Q: What is the target, and where does the binder sit?

A: It is a phage protein from Gammaproteobacteria, possibly a single domain of it. The binder, a nanobody, lies against an exposed strand, the loop that follows it and both ends of the chain. All structures and effects here are computed, and none is measured by experiment.

Q: These are the sequences, with the nanobody numbered sequentially and not by an antibody scheme.

Target: MDIEITSPINIRLDVIELDEHIPSLKFNFEIQVDKFSYSLNVSSNAWLECQCLDEFIDNMRNGDIAHLKDMNGCFELILNPVLGWLEWSCAKEDLHGYTTVSKGKEKLTDDAKSAIYAAFNDYPKWW

Starting nanobody: QVQLVESGGGLVQPGGSLRLSCAASGFTFSDFIMYWVRQAPGKGPEWLSHMSPSGGITKYTDSVKGRFTISRDNAKNTLYLQMNSLKPDDTAVYYCVAIPARNLKLFYWGQGTQVTVSS

Backbone model:
């Protein structure tokens, strides 16, 4: 069972592990952007604190800016309902300490806000 | 080989109680999230309650909260469901489900035990 966003772009969070002690989830993520004349696909994995996920869902419910950020700064998703933006970023450091960064900004419609909230809120809480 | 065997089902009158057990073998029980799931005739599965690997975290669906109590004994590799104040709507097959904390995509199901609440 995974968390899937299909609008404005495709983002999939495939949750695969629970750490009960620091309540955290390991997830594989994939971001896919298909535009006229270009496409982008970014995939990796990260650990997310369960409290961060809970706060992200609560902020979406309240119409506040919602931040989803993994424990190591490798993945970030920001929903700004007032300005109508979805922002995402991924960063990965190689074995030599060099970092590749990918990021994007997309228009966030009311329908997309509702669908994203449902996708996260309906995911079973293991914690 | 993973094995989950439910027991303790049966026929009970409304307002009665039952205690279900799920005996687990073939895996490290204390590494698994454990669920109780029921399926009534003509309905989809209802995920009732789950318990974290250590037993420190429990969750219940609203329809059973306050009436049902999940527990586990990691030394005995056994999961329990205490069901009180049973109603005819609780009539279903009850399943034990085990999910490895280190692979949340794997779901191991027992064969189920029938619970019938009827006068």
């Amino acid at each position: 069972m995974d968390i899937e966003i299909t609008s404005p772009i495709n983002i999939r969070l495939d949750v695969i592990e629970l750490d009960e002690h620091i309540p955290s989830l390991k997830f594989n993520f994939e971001i896919q952007v298909d535009k006229f004349s270009y496409s982008l696909n970014v995939s990796s994995n990260a650990w997310l604190e369960c409290q961060c996920l809970d706060e992200f869902i609560d902020n979406m419910r309240n119409g506040d800016i919602a931040h989803l950020k993994d424990m190591n700064g490798c993945f970030e998703l920001i929903l700004n309902p007032v300005l109508g933006w979805l922002e995402w970023s991924c960063a990965k450091e190689d074995l030599h300490g060099y970092t590749t960064v990918s990021k994007g900004k997309e228009k966030l419609t009311d329908d997309a806000k509702s669908a994203i909230y449902a996708a996260f809120n309906d995911y079973p809480k293991w914690w | 080989q993973v094995q989950l065997v439910e027991s303790g089902g049966g026929l009970v009158q409304p307002g009665g109680s039952l205690r279900l057990s799920c005996a687990a073998s073939g895996f490290t029980f204390s590494d698994f999230i454990m669920y109780w799931v029921r399926q009534a005739p003509g309905k989809g599965p209802e995920w009732l309650s789950h318990m974290s690997p250590s037993g420190g975290i429990t969750k219940y669906t609203d329809s059973v909260k306050g009436r049902f109590t999940i527990s586990r004994d990691n030394a005995k590799n056994t999961l329990y469901l205490q069901m009180n104040s049973l109603k005819p709507d609780d009539t279903a097959v009850y399943y034990c489900v085990a999910i490895p904390a280190r692979n949340l995509k794997l779901f191991y199901w027992g064969q189920g035990t029938q619970v019938t609440v009827s006068s």

How do they meet at first?

A: The binder's CDR3 makes backbone hydrogen bonds to the target's Ile16 and Leu18, CDR2 faces the target's Glu20 and Trp127, and side chains from CDR1 and CDR3 gather around the target's Trp126. Each variant is compared with the template, the best design so far.

Q: What does Tyr35Phe/Gly56Phe do to the binder?

A: It is predicted to be helpful and becomes the template. In CDR1, position 35 loses its hydroxyl but still packs against the target's Trp126. In CDR2, Gly56 has no lasting contact, whereas Phe56 lies against the target's Glu20 and His21. The added ring plausibly buries more surface, though this variant cannot divide the credit.

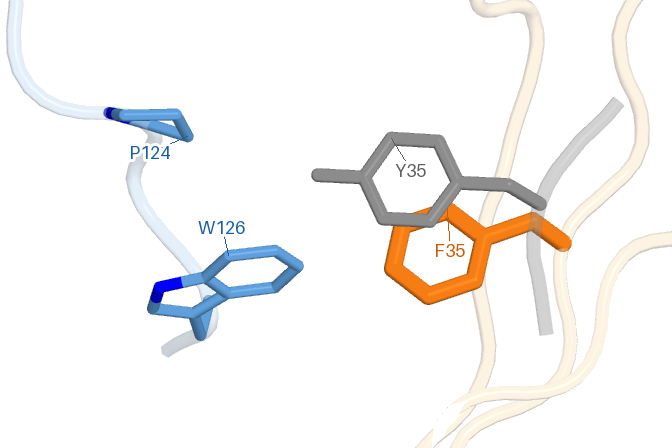
Tyr35Phe near the target's Pro124 and Trp126, with the old side chain gray, the new one orange and target residues blue. In every panel, a dashed line is a polar contact in that particular model; the discussion ignores those that don't recur across predictions.

Q: What about Ile57Tyr/Ala101Ile?

A: The pair is predicted to destabilize the complex. In CDR2, Tyr57 keeps the target's Trp127 but trades Glu20 for Pro23. In CDR3, Ile101 retains the backbone bond to the target's Leu18 and adds packing there. The binder's Ile33 reaches Trp126, while its Arg102 stops packing on Glu17, so the extra bulk may displace neighbors.

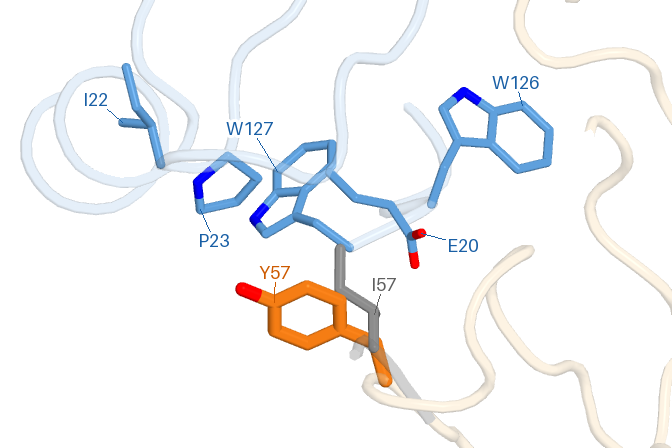
Ile57Tyr with the target's Glu20, Pro23, Trp126 and Trp127.

Q: How does His50Trp/Arg102Tyr fare?

A: It is predicted to be harmful. Trp50 in CDR2 keeps the histidine's hydrogen bond to the backbone of the target's Trp126 and packs on both terminal tryptophans, but the binder's Ile57 and Ile99 lose their contacts with them. Tyr102 in CDR3 only grazes the target's Ile16 and Glu17, giving up arginine's salt bridge to Glu17. Either crowding or the lost charge could be responsible.

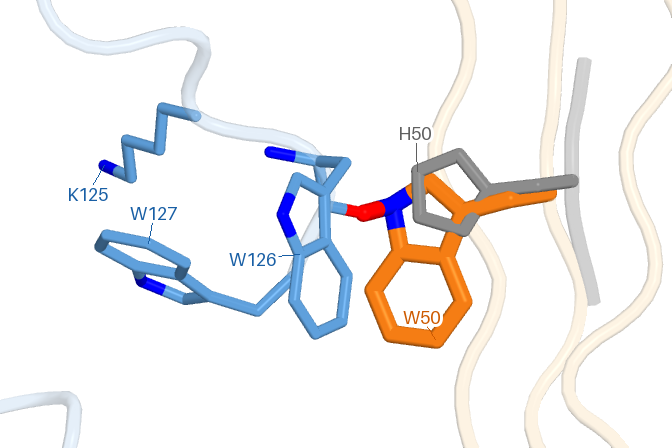
His50Trp with the target's Lys125, Trp126 and Trp127.

Q: And Ser52Leu/Ser54His?

A: These CDR2 substitutions are predicted to stabilize the complex, and both enter the template. Leu52 gives up serine's hydrogen bond to the target's Glu20 but packs on both Glu20 and Leu18. His54 preserves the backbone and side-chain bonds to Glu20, and the binder's His50 now packs on Trp126. The pair probably adds nonpolar cover while keeping a polar partner for the carboxylate.

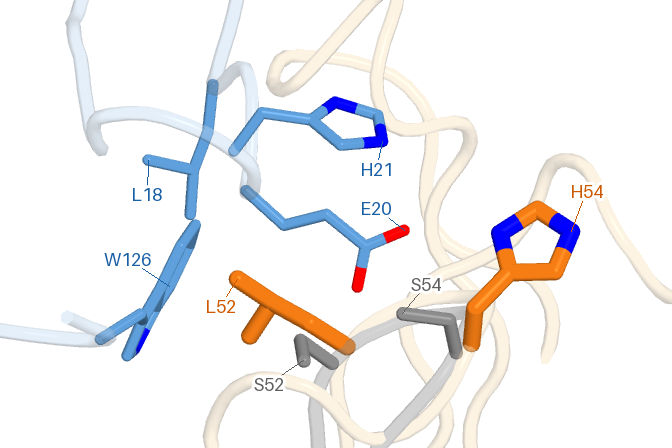
Ser52Leu/Ser54His with the target's Leu18, Glu20, His21 and Trp126.

Q: What happens with Lys105Ile?

A: It is predicted to be very harmful. In the template, this CDR3 lysine forms salt bridges with the target's Asp2 and Asp14, and the variant has no reliable binding pose. Isoleucine cannot offset two nearby negative charges, which is the likely cause.

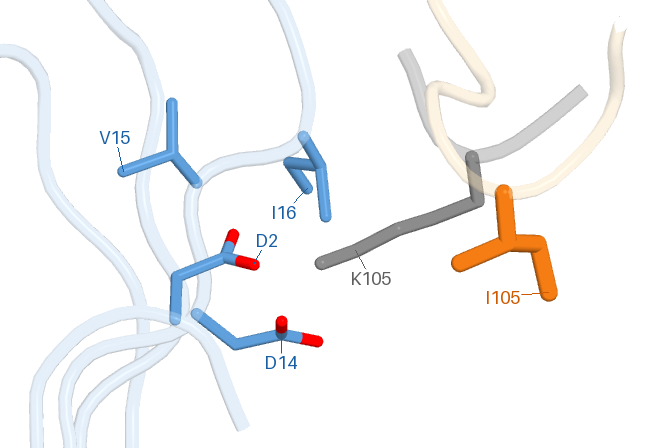
Lys105Ile laid onto the template's pose, near the target's Asp2, Asp14, Val15 and Ile16.

Q: What does Phe56Gly do?

A: This reversal is predicted to be harmful. The ring's packing on the target's Glu20 and His21 shrinks to a faint touch on Glu20, and the binder's Ile57 loses contact with Pro23. Because it is a lone substitution, it shows that Phe56 contributes in its own right, presumably by covering that loop.

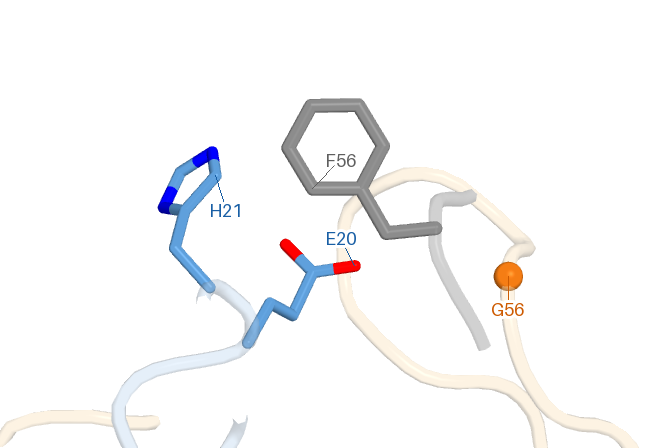
Phe56Gly with the target's Glu20 and His21.

Q: How about Lys105Val?

A: Valine is predicted to destabilize the complex greatly. It cannot make lysine's salt bridges to the target's Asp2 and Asp14, and no trustworthy pose emerges. With two sizes of nonpolar side chain faring alike, the position appears to need lysine's charge and reach.

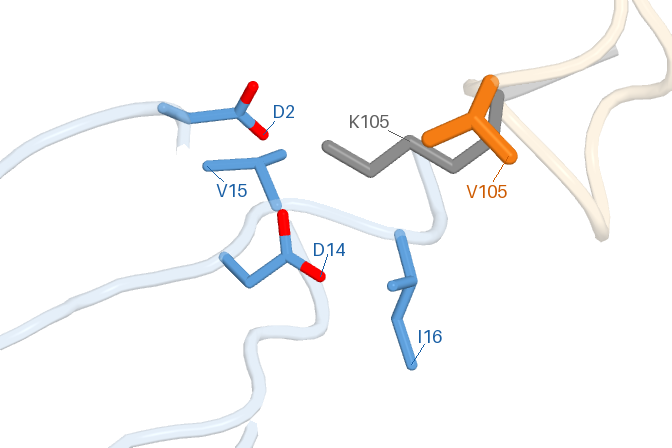
Lys105Val laid onto the template's pose, near the target's Asp2, Asp14, Val15 and Ile16.

Q: What is the effect of Pro53Glu/Leu104Phe?

A: It is predicted to be severely harmful, leaving the placement uncertain. In the template, Pro53 in CDR2 rests on the target's Glu20. Leu104 in CDR3 bonds through its backbone to the target's Ile16 and packs against Val15 through Leu18 and Trp126. Glutamate could repel Glu20, and phenylalanine could overfill leucine's space, but the two effects cannot be separated.

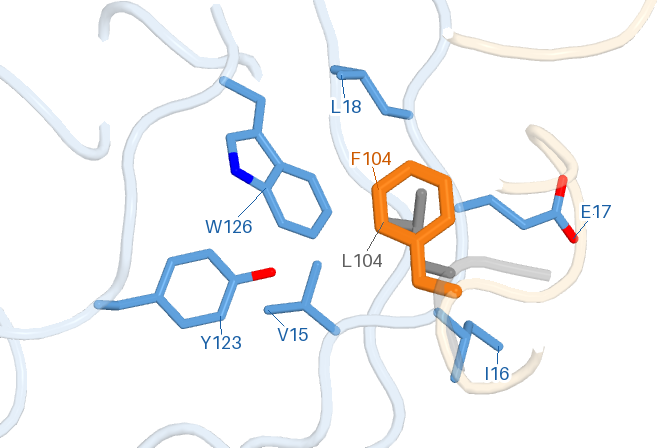
Leu104Phe laid onto the template's pose, among the target's Val15 through Leu18, Tyr123 and Trp126.

Q: And Phe107Met?

A: Methionine is predicted to be helpful and joins the template. Phe107 in CDR3 packs on the target's Trp126, whereas Met107 makes no consistent contact with the target. The contacts do not explain the gain.

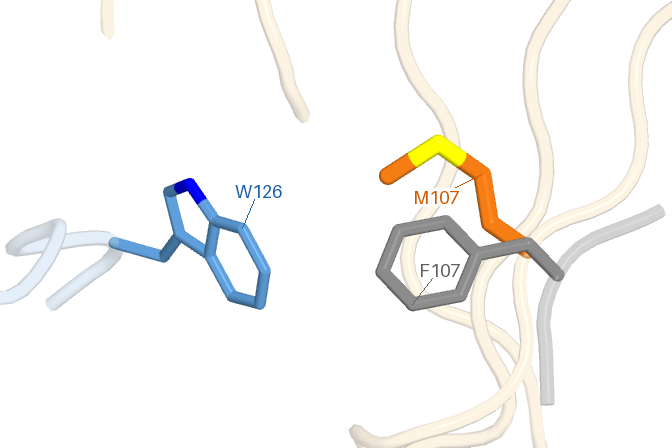
Phe107Met with the target's Trp126.

Q: What comes of Phe35Lys/Phe56Ala?

A: Together they are predicted to destabilize the complex severely, and no dependable pose is found. Lysine puts a charge where Phe35 meets the target's Trp126, and alanine removes the ring that covers the target's Glu20 and His21. Both changes plausibly cost packing.

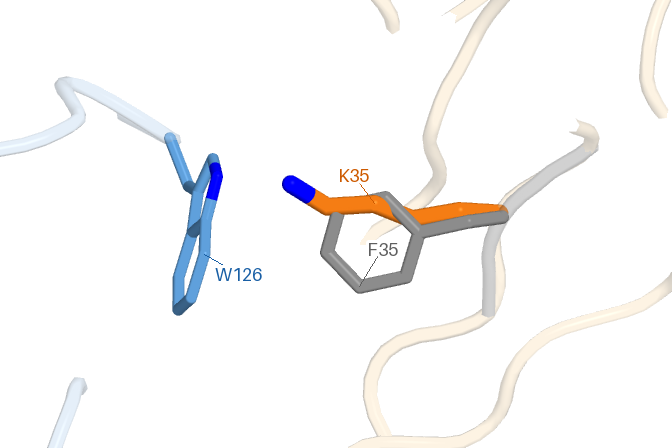
Phe35Lys laid onto the template's pose, beside the target's Trp126.

Q: How does His50Tyr/Ile99Thr compare?

A: It is predicted to be highly harmful, with no convincing pose. Both original residues pack on the target's Trp126, and His50 also bonds to its backbone. Tyrosine may misplace that hydrogen bond, while threonine offers the indole ring less nonpolar surface than Ile99 in CDR3 does.

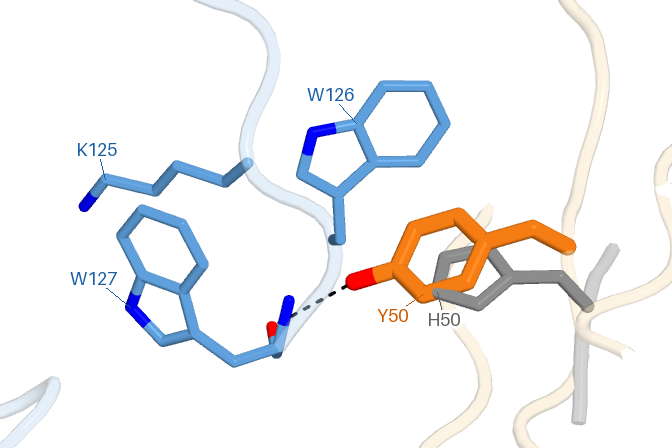
His50Tyr with the target's Lys125, Trp126 and Trp127.

Q: What about Phe35Tyr?

A: Restoring the hydroxyl is predicted to be very harmful. Phe35 packs on the target's Trp126, but with tyrosine the binder cannot be placed confidently. The hydroxyl may be crowded or lack a partner. Since Tyr35 does pack there in the starting design, the size of the penalty probably depends on the other substitutions now present.

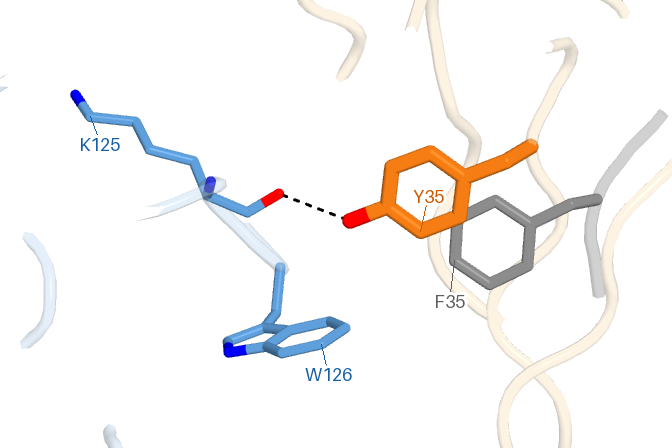
Phe35Tyr with the target's Lys125 and Trp126.

Q: What does Gly55Leu/Ile57Ser do?

A: This CDR2 pair is predicted to destabilize the complex. Gly55 only brushes the target's Glu20, whereas Leu55 bonds to it through the backbone and packs on it and His21. However, the binder's His54 and Phe56 each lose a hydrogen bond to Glu20, and Ser57 drops isoleucine's packing on the target's Pro23 and Trp127. The new contacts seem to come at the expense of existing ones.

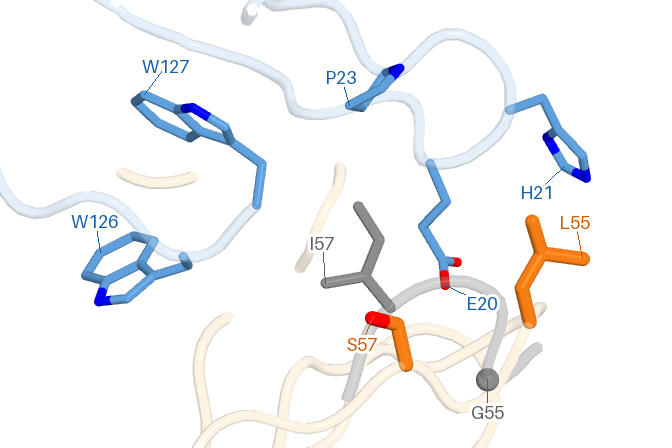
Gly55Leu/Ile57Ser with the target's Glu20, His21, Pro23, Trp126 and Trp127.

Q: And Ile57Gly/Ala101Phe?

A: It is predicted to be strongly harmful. Gly57 loses the target's Pro23 and scarcely reaches the tryptophans. Phe101 keeps the backbone bond to the target's Leu18 and adds packing. The binder's Phe56 shifts toward Pro23 and Trp127, losing His21 and its backbone bond to Glu20, as though filling the gap that isoleucine leaves.

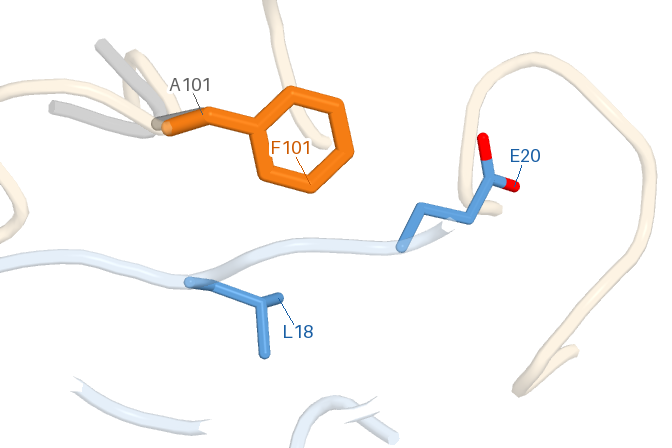
Ala101Phe with the target's Leu18 and Glu20.

Q: How does Leu52Phe/Phe56Asp turn out?

A: The complex is predicted to be greatly destabilized. Phe52 keeps leucine's contacts with the target's Leu18 and Glu20 and adds Trp126. Asp56 retains the backbone bond to Glu20, but loses His21 and brings a negative charge close to Glu20. Repulsion and the missing ring are a likely explanation, though Phe52 may share the blame.

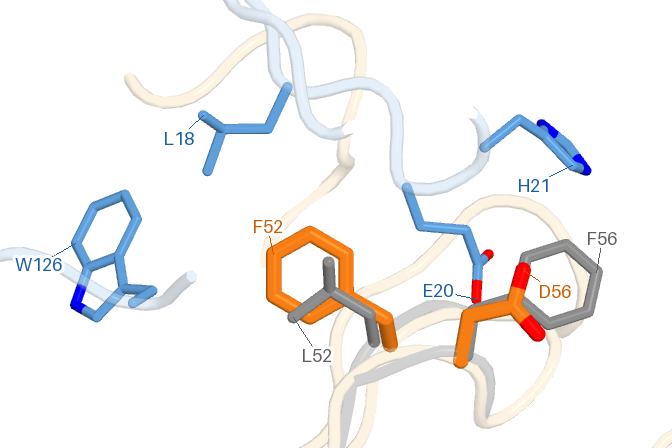
Leu52Phe/Phe56Asp with the target's Leu18, Glu20, His21 and Trp126.

Q: What about Ile57Trp/Ala101Tyr?

A: The pair is predicted to be very harmful. Trp57 still packs on the target's Pro23 and Trp127, Tyr101 keeps the backbone bond to Leu18, and the binder's Ile33 and Lys59 even gain tryptophan contacts. The contacts do not account for the loss, though two large rings might strain the fit.

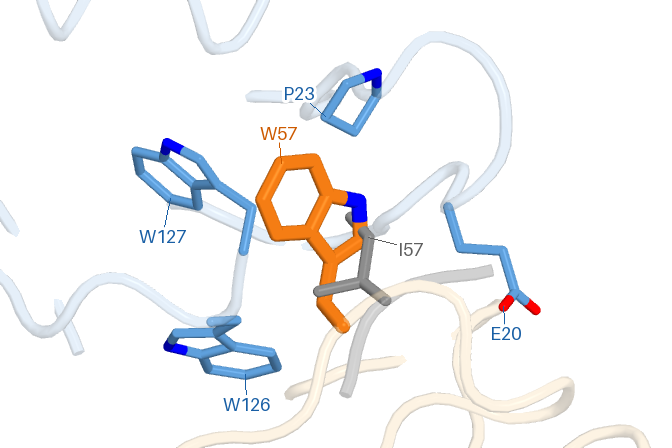
Ile57Trp with the target's Glu20, Pro23, Trp126 and Trp127.

Q: What happens with Phe35Asp/His54Glu?

A: It is predicted to destabilize the complex sharply, and no credible pose remains. Aspartate replaces the ring against the target's Trp126, while glutamate replaces a hydrogen-bond donor to the target's Glu20 with a like charge. Either could be enough.

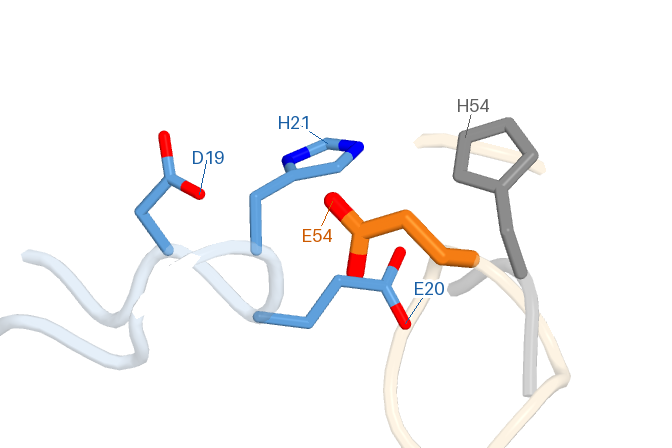
His54Glu laid onto the template's pose, near the target's Asp19, Glu20 and His21.

Q: Which design is best overall?

A: The one carrying Tyr35Phe/Ser52Leu/Ser54His/Gly56Phe/Phe107Met. It is predicted to form a much more stable complex than the starting design, although confidence in its interface is only moderate.

Its sequence is: QVQLVESGGGLVQPGGSLRLSCAASGFTFSDFIMFWVRQAPGKGPEWLSHMLPHGFITKYTDSVKGRFTISRDNAKNTLYLQMNSLKPDDTAVYYCVAIPARNLKLMYWGQGTQVTVSS

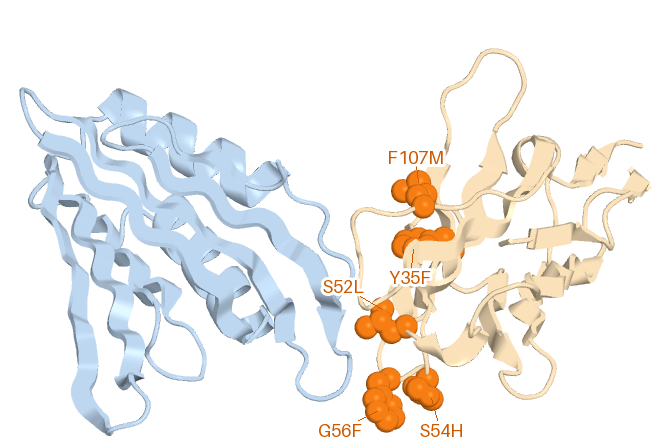
The whole final complex, with the target pale blue, the binder pale orange and side chains that differ from the start as orange spheres.

Q: What does this target want from a binder?

A: The predictions favor nonpolar packing around its Trp126 and positive or hydrogen-bonding partners for its acidic residues. Single substitutions give the clearest evidence: the binder does best with Phe35 against Trp126, Phe56 over Glu20 and His21, and Lys105 between Asp2 and Asp14. Methionine is preferred to phenylalanine at 107, for no evident reason.

Paired substitutions support the rest less directly. The favored CDR2 has His50 bonding to the backbone of the target's Trp126, Leu52 against Leu18, Pro53 and His54 at Glu20, and Ile57 on Pro23 and Trp127. The favored CDR3 has Ile99 on Trp126, Arg102 paired with Glu17, and Ala101 and Leu104 bonding to the strand's backbone.

The predictions disfavor acidic side chains near Glu20, a hydroxyl or charge at binder position 35, and nonpolar replacements for Lys105. Variants that enlarge 50, 101 or 104, or that replace Ile57, also fare worse, always alongside a second change. Added bulk that gains contacts does not reliably improve the predicted complex.